# Substitutions in a nanobody against an archaeal GIY-YIG nuclease family protein

A lone tryptophan stood out at the binding site, among aliphatic, polar and charged residues spread over strands and loops. The target was a GIY-YIG nuclease family protein from a Candidatus Bathyarchaeota archaeon, possibly just one domain of it, and the binder was a nanobody. All structures and binding outcomes were computed, not measured.

Target sequence: MKKKFVYIHISSLGDDVRIVSVSSTLPNAMGKTAKFMERHELDKGYRLNAIEKWEQNSESELPEEIWEYKFTRIDKPKRWVSSKEKRQLTS

Starting nanobody: EVQLVESGGGQVETGGSLRLSCQASGSLFSYYYMAWFRQRPGKEREFVATISSVDDDTTYGSSVKGRFTISRDNAKSTVYLQMNSLKPEDTAVYYCYAQRGLKMSWGQGTQVTVSS

Predicted structure:
Amino acid sequence: MKKKFVYIHISSLGDDVRIVSVSSTLPNAMGKTAKFMERHELDKGYRLNAIEKWEQNSESELPEEIWEYKFTRIDKPKRWVSSKEKRQLTS
Amino acid sequence: EVQLVESGGGQVETGGSLRLSCQASGSLFSYYYMAWFRQRPGKEREFVATISSVDDDTTYGSSVKGRFTISRDNAKSTVYLQMNSLKPEDTAVYYCYAQRGLKMSWGQGTQVTVSS
Repeated sequence: MKKKFVYIHISSLGDDVRIVSVSSTLPNAMGKTAKFMERHELDKGYRLNAIEKWEQNSESELPEEIWEYKFTRIDKPKRWVSSKEKRQLTS
Repeated sequence: EVQLVESGGGQVETGGSLRLSCQASGSLFSYYYMAWFRQRPGKEREFVATISSVDDDTTYGSSVKGRFTISRDNAKSTVYLQMNSLKPEDTAVYYCYAQRGLKMSWGQGTQVTVSS
């Protein structure tokens, strides 16, 4: 009766979309994504970096939640924006 | 799967403006990351603009920033590209693009021609 989740880092470079990592926890997915972005910060072609939370074996067409990695400013911490915060504010 | 139909292309003089529309059919439009790409004659397809499905934030290619504006209307399942201060270099086929996770769809393209 236990729900299991996976956290998938999806990255878009131009019109190329790929899975970069799969993790069992959100902190691990976020850490891997942050390291990936450090390596690719100067690559201006990357336009989307998101983590999608999916329930294993679900028939859902939608992830449970999406986090998007955001650049704020060079001198400020990077941050994540959650789809639940957006949906809660806009519905 | 979402289907995309572009409209609003045509011929315009340098310095002019055009507004492209992309009508989406299918469900879950507000969950799609929407973008515009273009293919100039003899060139590879290139990124123009995108609008996030998470927070509606927008990003532009360097050659169009400040001149083009992407927007979306979830109630009408439509994304727009307002193109101002057009240059001959903007002549291209413009494609609407939708992405949800690993699912991607392309429109058929609409021709924009900017004359001197």

Numbering runs sequentially along each chain, with no antibody scheme. Each variant was built on the best design so far and compared with it, and every substitution was in the binder.

## 1. Leu28Tyr and Val54Ile

Introduced into the starting design, Leu28Tyr in CDR1 and Val54Ile in CDR2 produced a predicted gain in binding. Tyr28 kept leucine's contact with target Leu62, while its hydroxyl offered a partner for target Glu61, to which it hydrogen-bonded. Ile54 traded target Ile66 and Val81 for Ser83 and a backbone hydrogen bond to Lys86. Both were carried forward, their contributions unseparated.

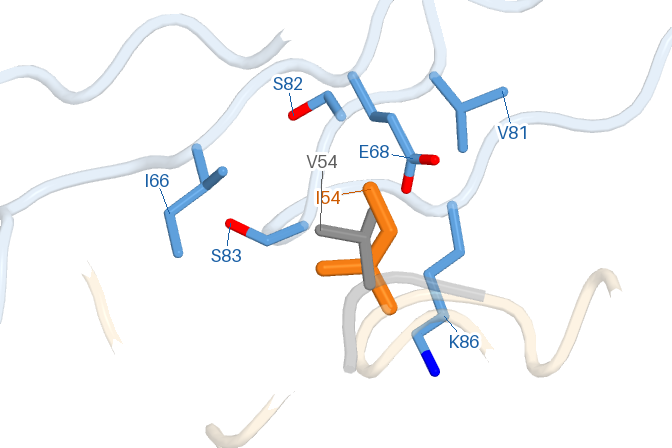
Val54Ile near target Ile66, Glu68 and Ser83, with the old side chain gray, the new one orange and target residues blue. The close-ups each come from a single predicted structure, whose polar contacts are dashed; only those that persist from model to model count as bonds in the text.

## 2. Tyr31Leu and Leu102Phe

For the variant with Tyr31Leu in CDR1 and Leu102Phe in CDR3, predicted affinity fell sharply. Tyr31 had rested on target Leu62, and Leu102 on target Ile10 and Ile19. No reliable complex emerged, so the damage could not be traced to either change.

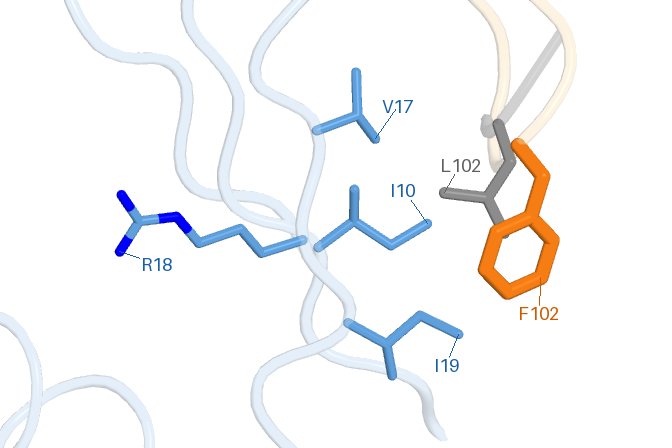
Leu102Phe near target Ile10, Val17 and Ile19.

## 3. Ser53Gln and Ile54Gln

With Ser53Gln and Ile54Gln in CDR2, the binder was expected to bind less avidly. Gln53, like the serine, only grazed the target. Gln54 gave up target Glu68, Ser83 and Lys86 to lie against Arg87, and the binder shifted. Long polar side chains may have fitted this stretch poorly.

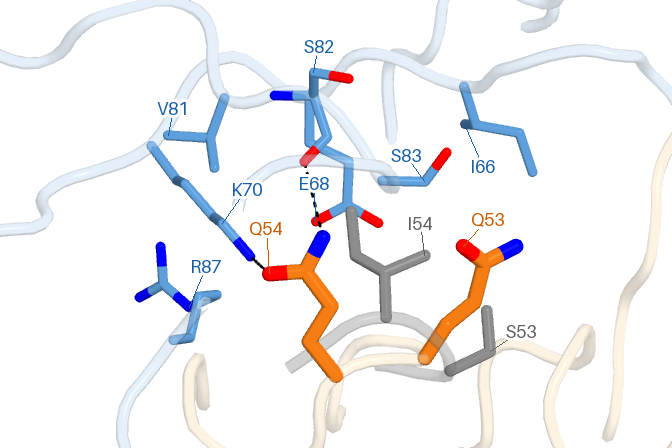
Ile54Gln and Ser53Gln near target Ile66, Glu68 and Arg87.

## 4. Arg100Tyr

Modeling placed Arg100Tyr, in CDR3, far below the best design so far. Arginine had hydrogen-bonded to the backbone of target Glu61 and leaned on Leu62, whereas the tyrosine variant could not be placed with confidence. A flexible, positive side chain probably suited this acidic loop better than a rigid ring.

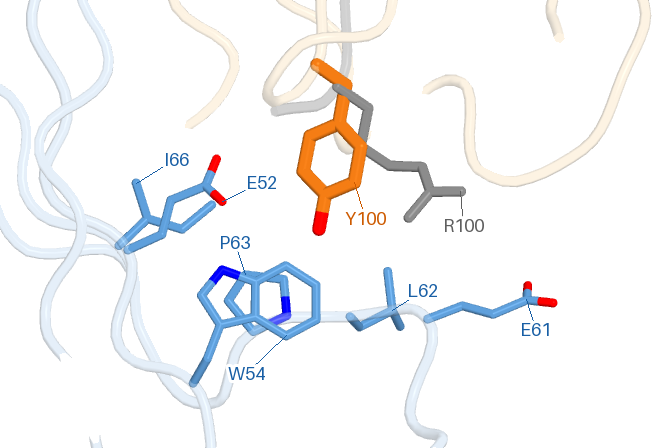
Arg100Tyr near target Glu61, Leu62 and Pro63.

## 5. Tyr28Lys, Thr50Trp and Asp55Asn

Together, Tyr28Lys in CDR1 and Thr50Trp and Asp55Asn in CDR2 produced a predicted loss in binding. Lys28 formed a salt bridge with target Glu61, and Trp50 met target Leu48 where threonine had met Arg47. Asn55 lost aspartate's salt bridge to target Lys70. The new contacts apparently did not make up for the old.

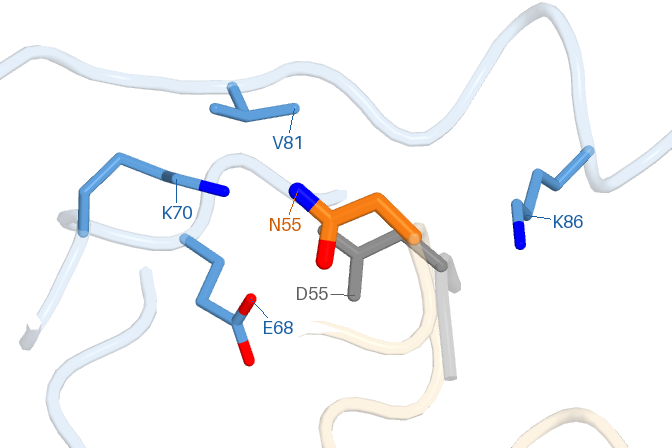
Asp55Asn near target Glu68, Lys70 and Val81.

## 6. Asp55Asn

For Asp55Asn alone, computed affinity fell. Aspartate had sat between two target charges, repelled by Glu68 and attracted by Lys70. The neutral amide removed both effects and made only glancing contact, suggesting that the salt bridge had been worth more than the repulsion cost.

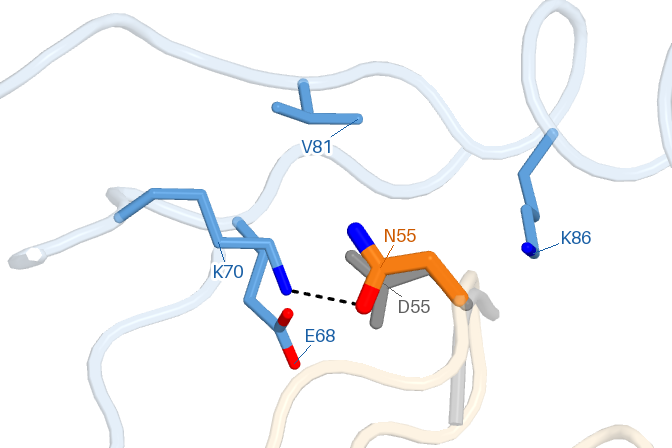
Asp55Asn beside target Glu68, Lys70 and Lys86.

## 7. Asp55Asn, Gly101Phe and Met104Tyr

With Asp55Asn joined by Gly101Phe and Met104Tyr in CDR3, the binder was predicted to bind more avidly. Glycine had hardly reached the target, but Phe101 covered a hydrophobic patch of target Ile8, Ile10 and Trp54. Tyr104 kept target Val17 and added Asp15. The binder shifted, and Asn55 now hydrogen-bonded to target Lys70.

Since Asp55Asn alone had been unfavorable, the gain probably depended on one or both new rings. All three substitutions were kept.

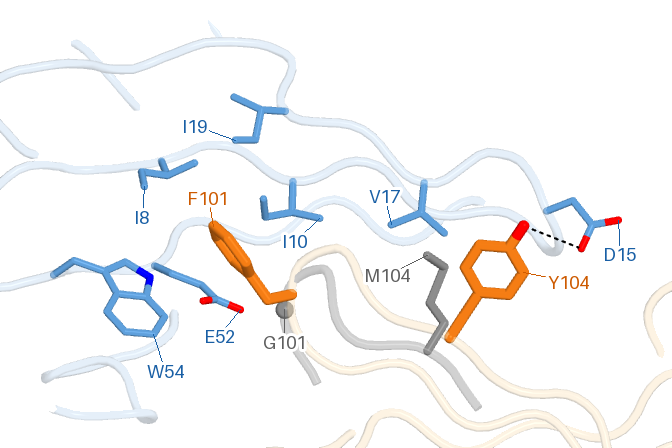
Gly101Phe and Met104Tyr near target Ile8, Ile10, Asp15, Val17 and Trp54.

## 8. Asn55Tyr

The calculation put Asn55Tyr well below the best design so far. Asparagine had hydrogen-bonded to target Lys70, and with tyrosine no dependable binding arrangement was found. The ring may have been too bulky for this part of CDR2.

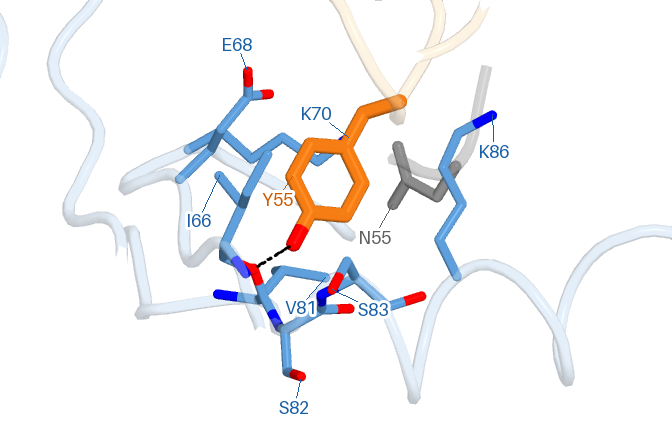
Asn55Tyr near target Glu68, Lys70 and Val81.

## 9. Tyr97Leu

Introduced at the base of CDR3, Tyr97Leu produced a large predicted loss in binding. Tyrosine had lain against target Gly14 and hydrogen-bonded to its backbone and to Ser12. Leucine's side chain cannot make such bonds, which may be why the modeled complex became unreliable.

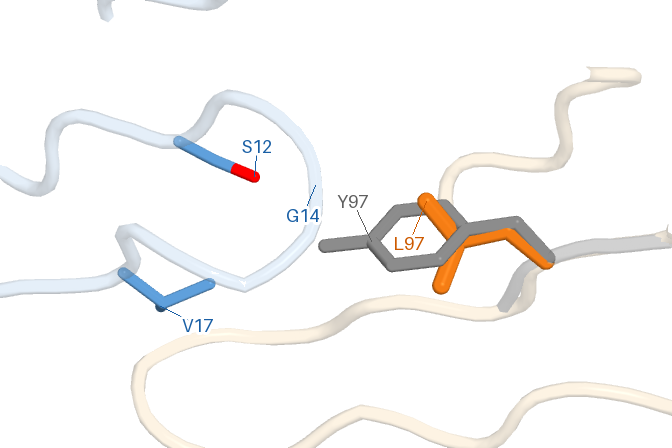
Tyr97Leu near target Ser12, Gly14 and Val17, with the variant laid onto the earlier design's pose.

## 10. Ile54Val and Thr58Ser

For the CDR2 variant with Ile54Val and Thr58Ser, predicted affinity rose. The restored valine kept isoleucine's contacts with target Ile66, Glu68, Val81 and Ser83 and added Ser82. Neither residue at 58 held a lasting contact. Binder Tyr33 gained target Ala50, Ile66 and a hydrogen bond to Glu52, while several polar links to target Lys70 disappeared. The loop may have settled differently, and both substitutions were retained.

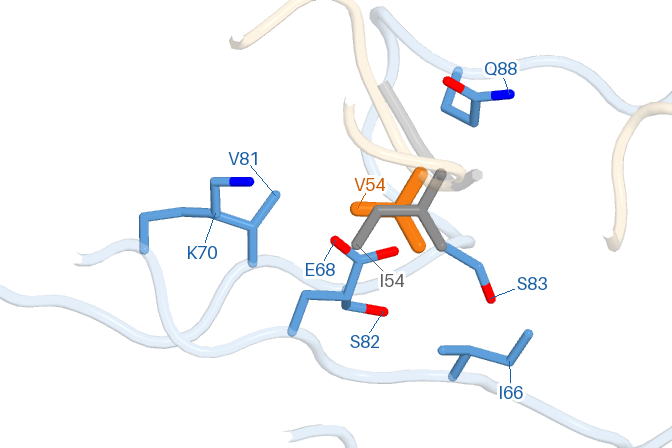
Ile54Val near target Ile66, Glu68, Val81 and Ser82.

## 11. Thr59His

With Thr59His in CDR2, the binder was expected to hold the target less tightly. Threonine had brushed target Gly45 and Phe71, and histidine only brushed Lys70, which explained little. The cost may have been indirect, as binder Tyr33 lost its newly acquired contacts.

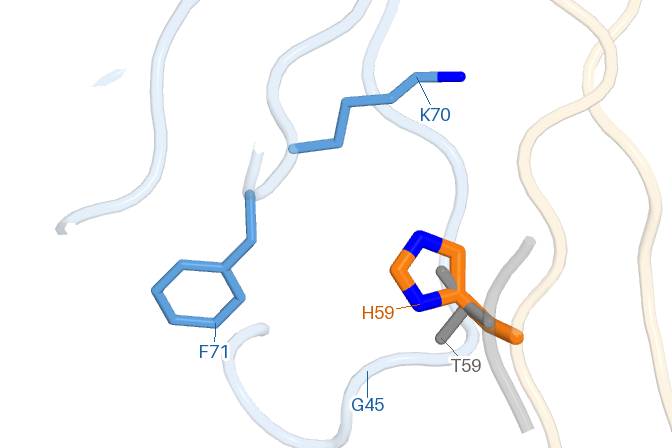
Thr59His near target Gly45, Lys70 and Phe71.

## 12. Ser30Glu and Val54Thr

Modeling ranked Ser30Glu in CDR1 with Val54Thr in CDR2 far beneath the best design so far, and gave no trustworthy complex. Ser30 had made no persistent contact, while Val54 had nestled against target Ile66 and Val81. Threonine would bring a hydroxyl to those nonpolar neighbors, but the added negative charge at 30 could also have been responsible.

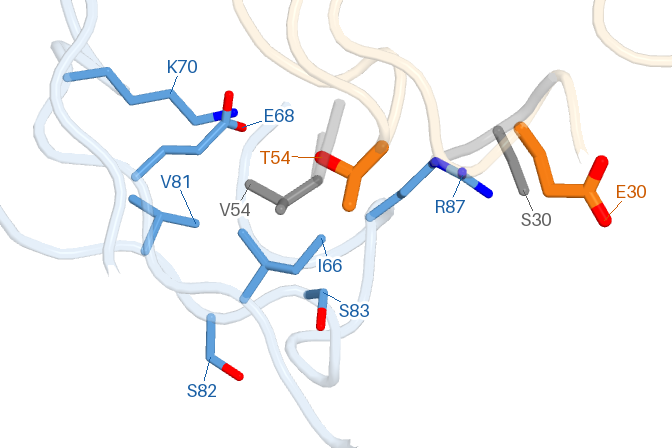
Val54Thr and Ser30Glu, with target Ile66, Glu68 and Val81.

## 13. Asn55Tyr and Tyr97Asn

Introduced together, Asn55Tyr and Tyr97Asn produced a steep drop in predicted binding. Tyr55 touched target Val81, as asparagine now did. Asn97 stayed against target Gly14 but lost the hydrogen bond to its backbone, and binder Tyr33 lost its bond to target Glu52. Asn55Tyr had already fared badly alone, so the share owed to Asn97 was unclear.

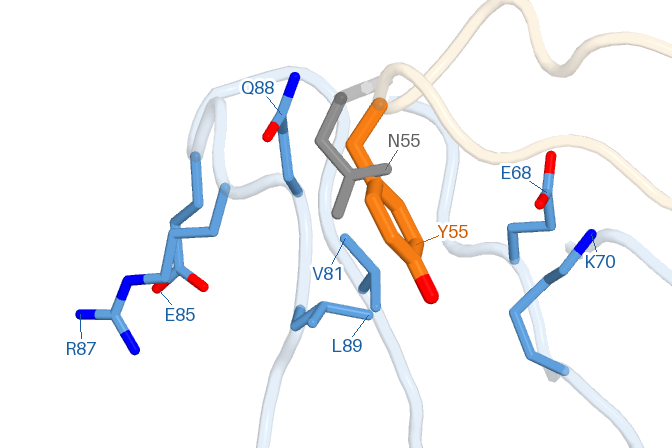
Asn55Tyr near target Lys70, Val81 and Arg87.

## 14. Tyr97His

For the Tyr97His variant, computed affinity rose. Histidine preserved both the packing on target Gly14 and the hydrogen bond to its backbone, which neither the leucine nor the asparagine variant had shown. Binder Leu102 also gained target Ile10 and Val17, so the smaller polar ring may have let CDR3 sit closer. His97 was carried forward.

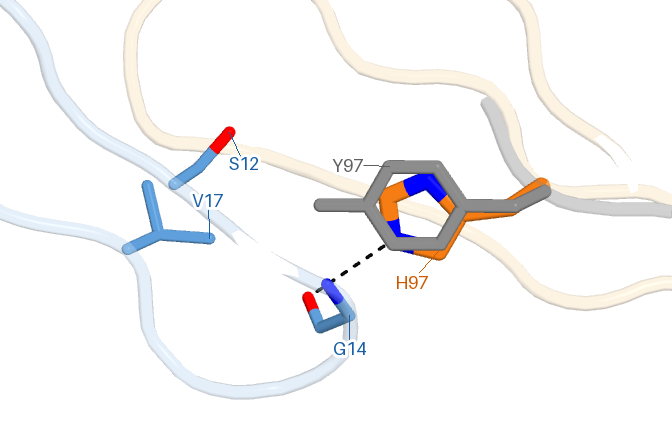
Tyr97His near target Ser12, Gly14 and Val17.

## 15. Asp57Phe, Gln99His and Phe101Ile

With Asp57Phe in CDR2 and Gln99His and Phe101Ile in CDR3, the binder was predicted to bind much less avidly. Phe57 lost aspartate's hydrogen bond to the backbone of target Phe71, and His99 lost glutamine's to target Ser12. Ile101 stayed on the hydrophobic patch but exchanged target Ile8 for Ile19. The binder also moved, and no single cause could be picked out.

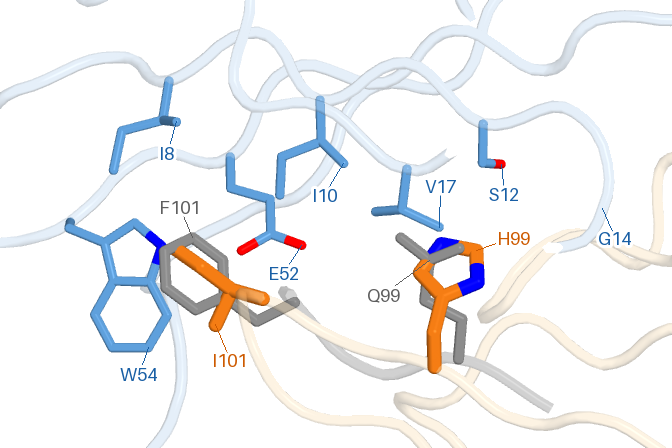
Phe101Ile and Gln99His near target Ile8, Ile10, Ser12 and Trp54.

## 16. Val54Phe and Tyr104His

The calculation placed Val54Phe with Tyr104His below the best design so far. Both new side chains kept their predecessors' partners, including the hydrogen bond from position 104 to target Asp15. However, binder Ser53 lost its hydrogen bonds to target Glu68, and Asn55 its bond to the target Phe71 backbone. The larger Phe54 may have displaced its neighbors.

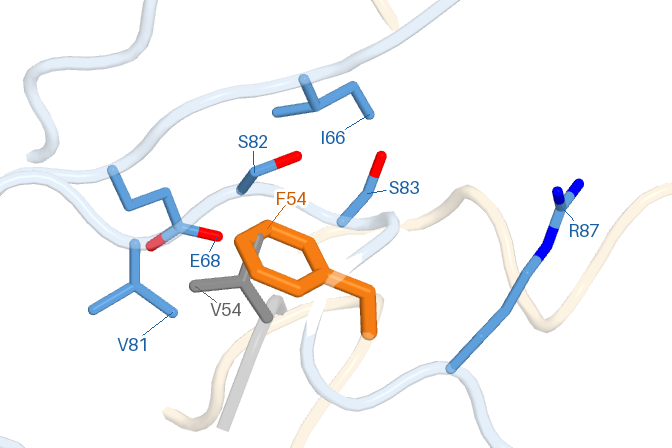
Val54Phe near target Ile66, Glu68 and Val81.

## 17. Tyr28Pro, Asp57Glu and Tyr104Val

In combination, Tyr28Pro, Asp57Glu and Tyr104Val produced a predicted loss in binding. Pro28 still met target Leu62. The longer Glu57 formed a salt bridge with target Arg79 but left Lys70, Phe71 and Leu89. Val104 scarcely reached target Asp15 and Val17, and the hydrogen bond to Asp15 was gone. Either retreat could have outweighed the new charge pair.

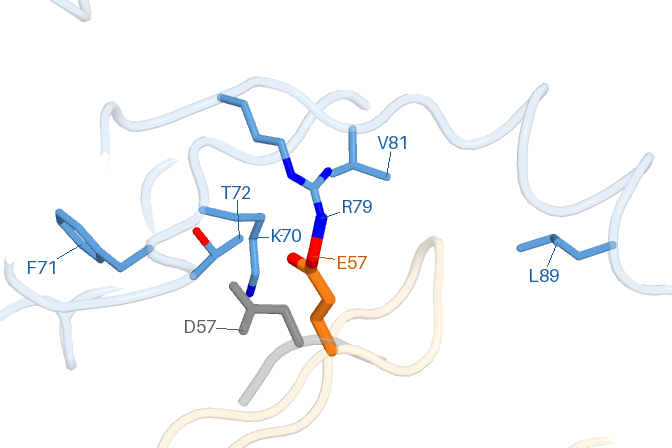
Asp57Glu near target Lys70, Phe71, Arg79 and Leu89.

## 18. Val54Ile and Asn55Gln

For the variant with Val54Ile and Asn55Gln, predicted affinity fell. Ile54 extended its reach to target Trp67 and Lys86. Gln55 merely lay against target Val81, losing asparagine's hydrogen bonds to Phe71 and Arg87. Broader packing seemingly did not replace well-placed polar contacts.

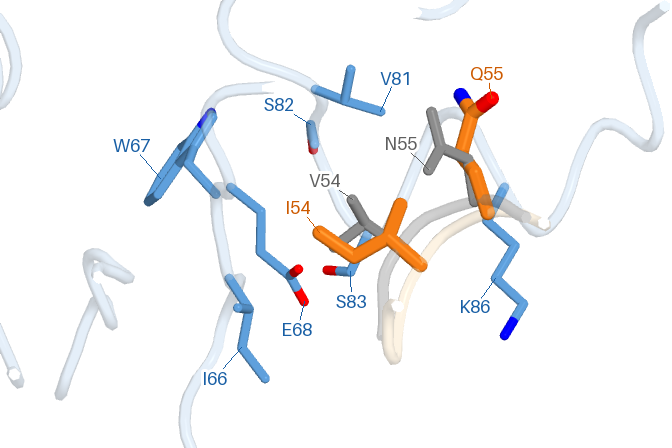
Val54Ile and Asn55Gln near target Ile66, Trp67, Val81 and Lys86.

## 19. Tyr33Met, Ser52Trp and Gln99Thr

With Tyr33Met, Ser52Trp and Gln99Thr, one in each CDR, the binder was expected to bind far more weakly. Met33 kept only target Leu48, losing the hydrogen bond to Glu52. Trp52 lay on target Leu48 and Glu68 without serine's bonds to Glu68 and Arg87. The shorter Thr99 no longer bonded to target Ser12. Each change removed a polar link, so all may have contributed.

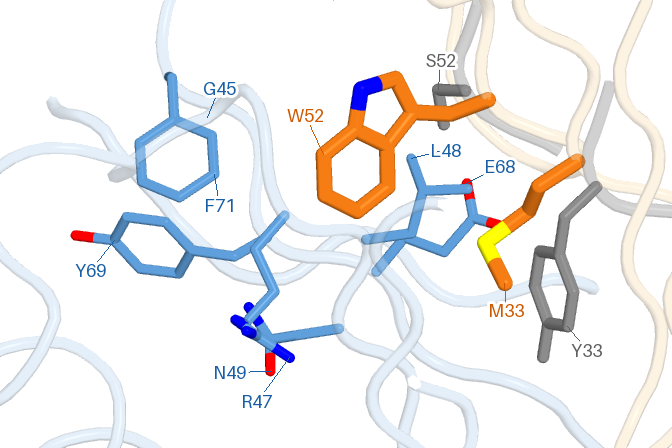
Ser52Trp and Tyr33Met near target Leu48, Glu68 and Phe71.

## The best design

Variant 14 was the best overall, with a confidently modeled interface and predicted binding far better than at the start. It carried Leu28Tyr, Asp55Asn, Thr58Ser, Tyr97His, Gly101Phe and Met104Tyr, and position 54 had returned to valine.

Final nanobody: EVQLVESGGGQVETGGSLRLSCQASGSYFSYYYMAWFRQRPGKEREFVATISSVNDDSTYGSSVKGRFTISRDNAKSTVYLQMNSLKPEDTAVYYCHAQRFLKYSWGQGTQVTVSS

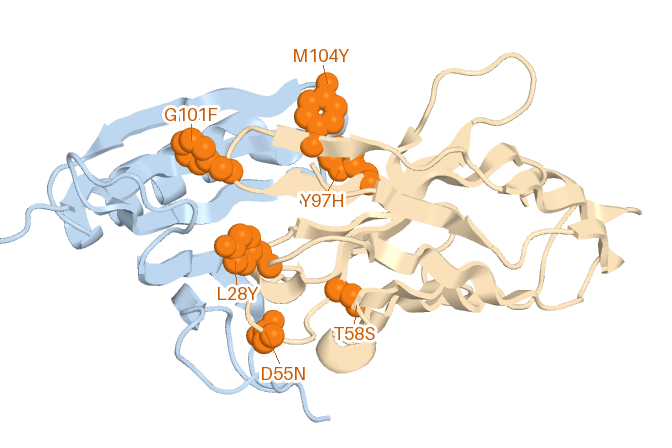
The final complex, with the target pale blue, the binder pale orange and side chains that differ from the start shown as orange spheres.

## What this target wants from a binder

In CDR3, the predictions favored nonpolar cover for the target's strands: Phe101 on Ile8, Ile10 and Trp54, and Leu102 on Ile10, Val17 and Ile19. Around these, they favored hydrogen-bonding side chains: His97 to the target Gly14 backbone, Gln99 to Ser12, Tyr104 to Asp15 and Arg100 to the Glu61 backbone.

In CDR2, they favored compact residues. Val54 sat against target Ile66 and Val81, while Ser52, Ser53, Asn55 and Asp57 shared hydrogen bonds to target Glu68, Phe71 and Arg87. In CDR1, Tyr28 and Tyr31 covered target Leu62, and Tyr33 joined packing on target Leu48 with a bond to Glu52. Many of these preferences rested on combined substitutions.

The predictions argued most directly against tyrosine at 55 or 100, leucine at 97 and histidine at 59. Neutralizing Asp55 on its own was also disfavored. More broadly, they discouraged bulkier CDR2 side chains and new contacts gained at the expense of existing hydrogen bonds.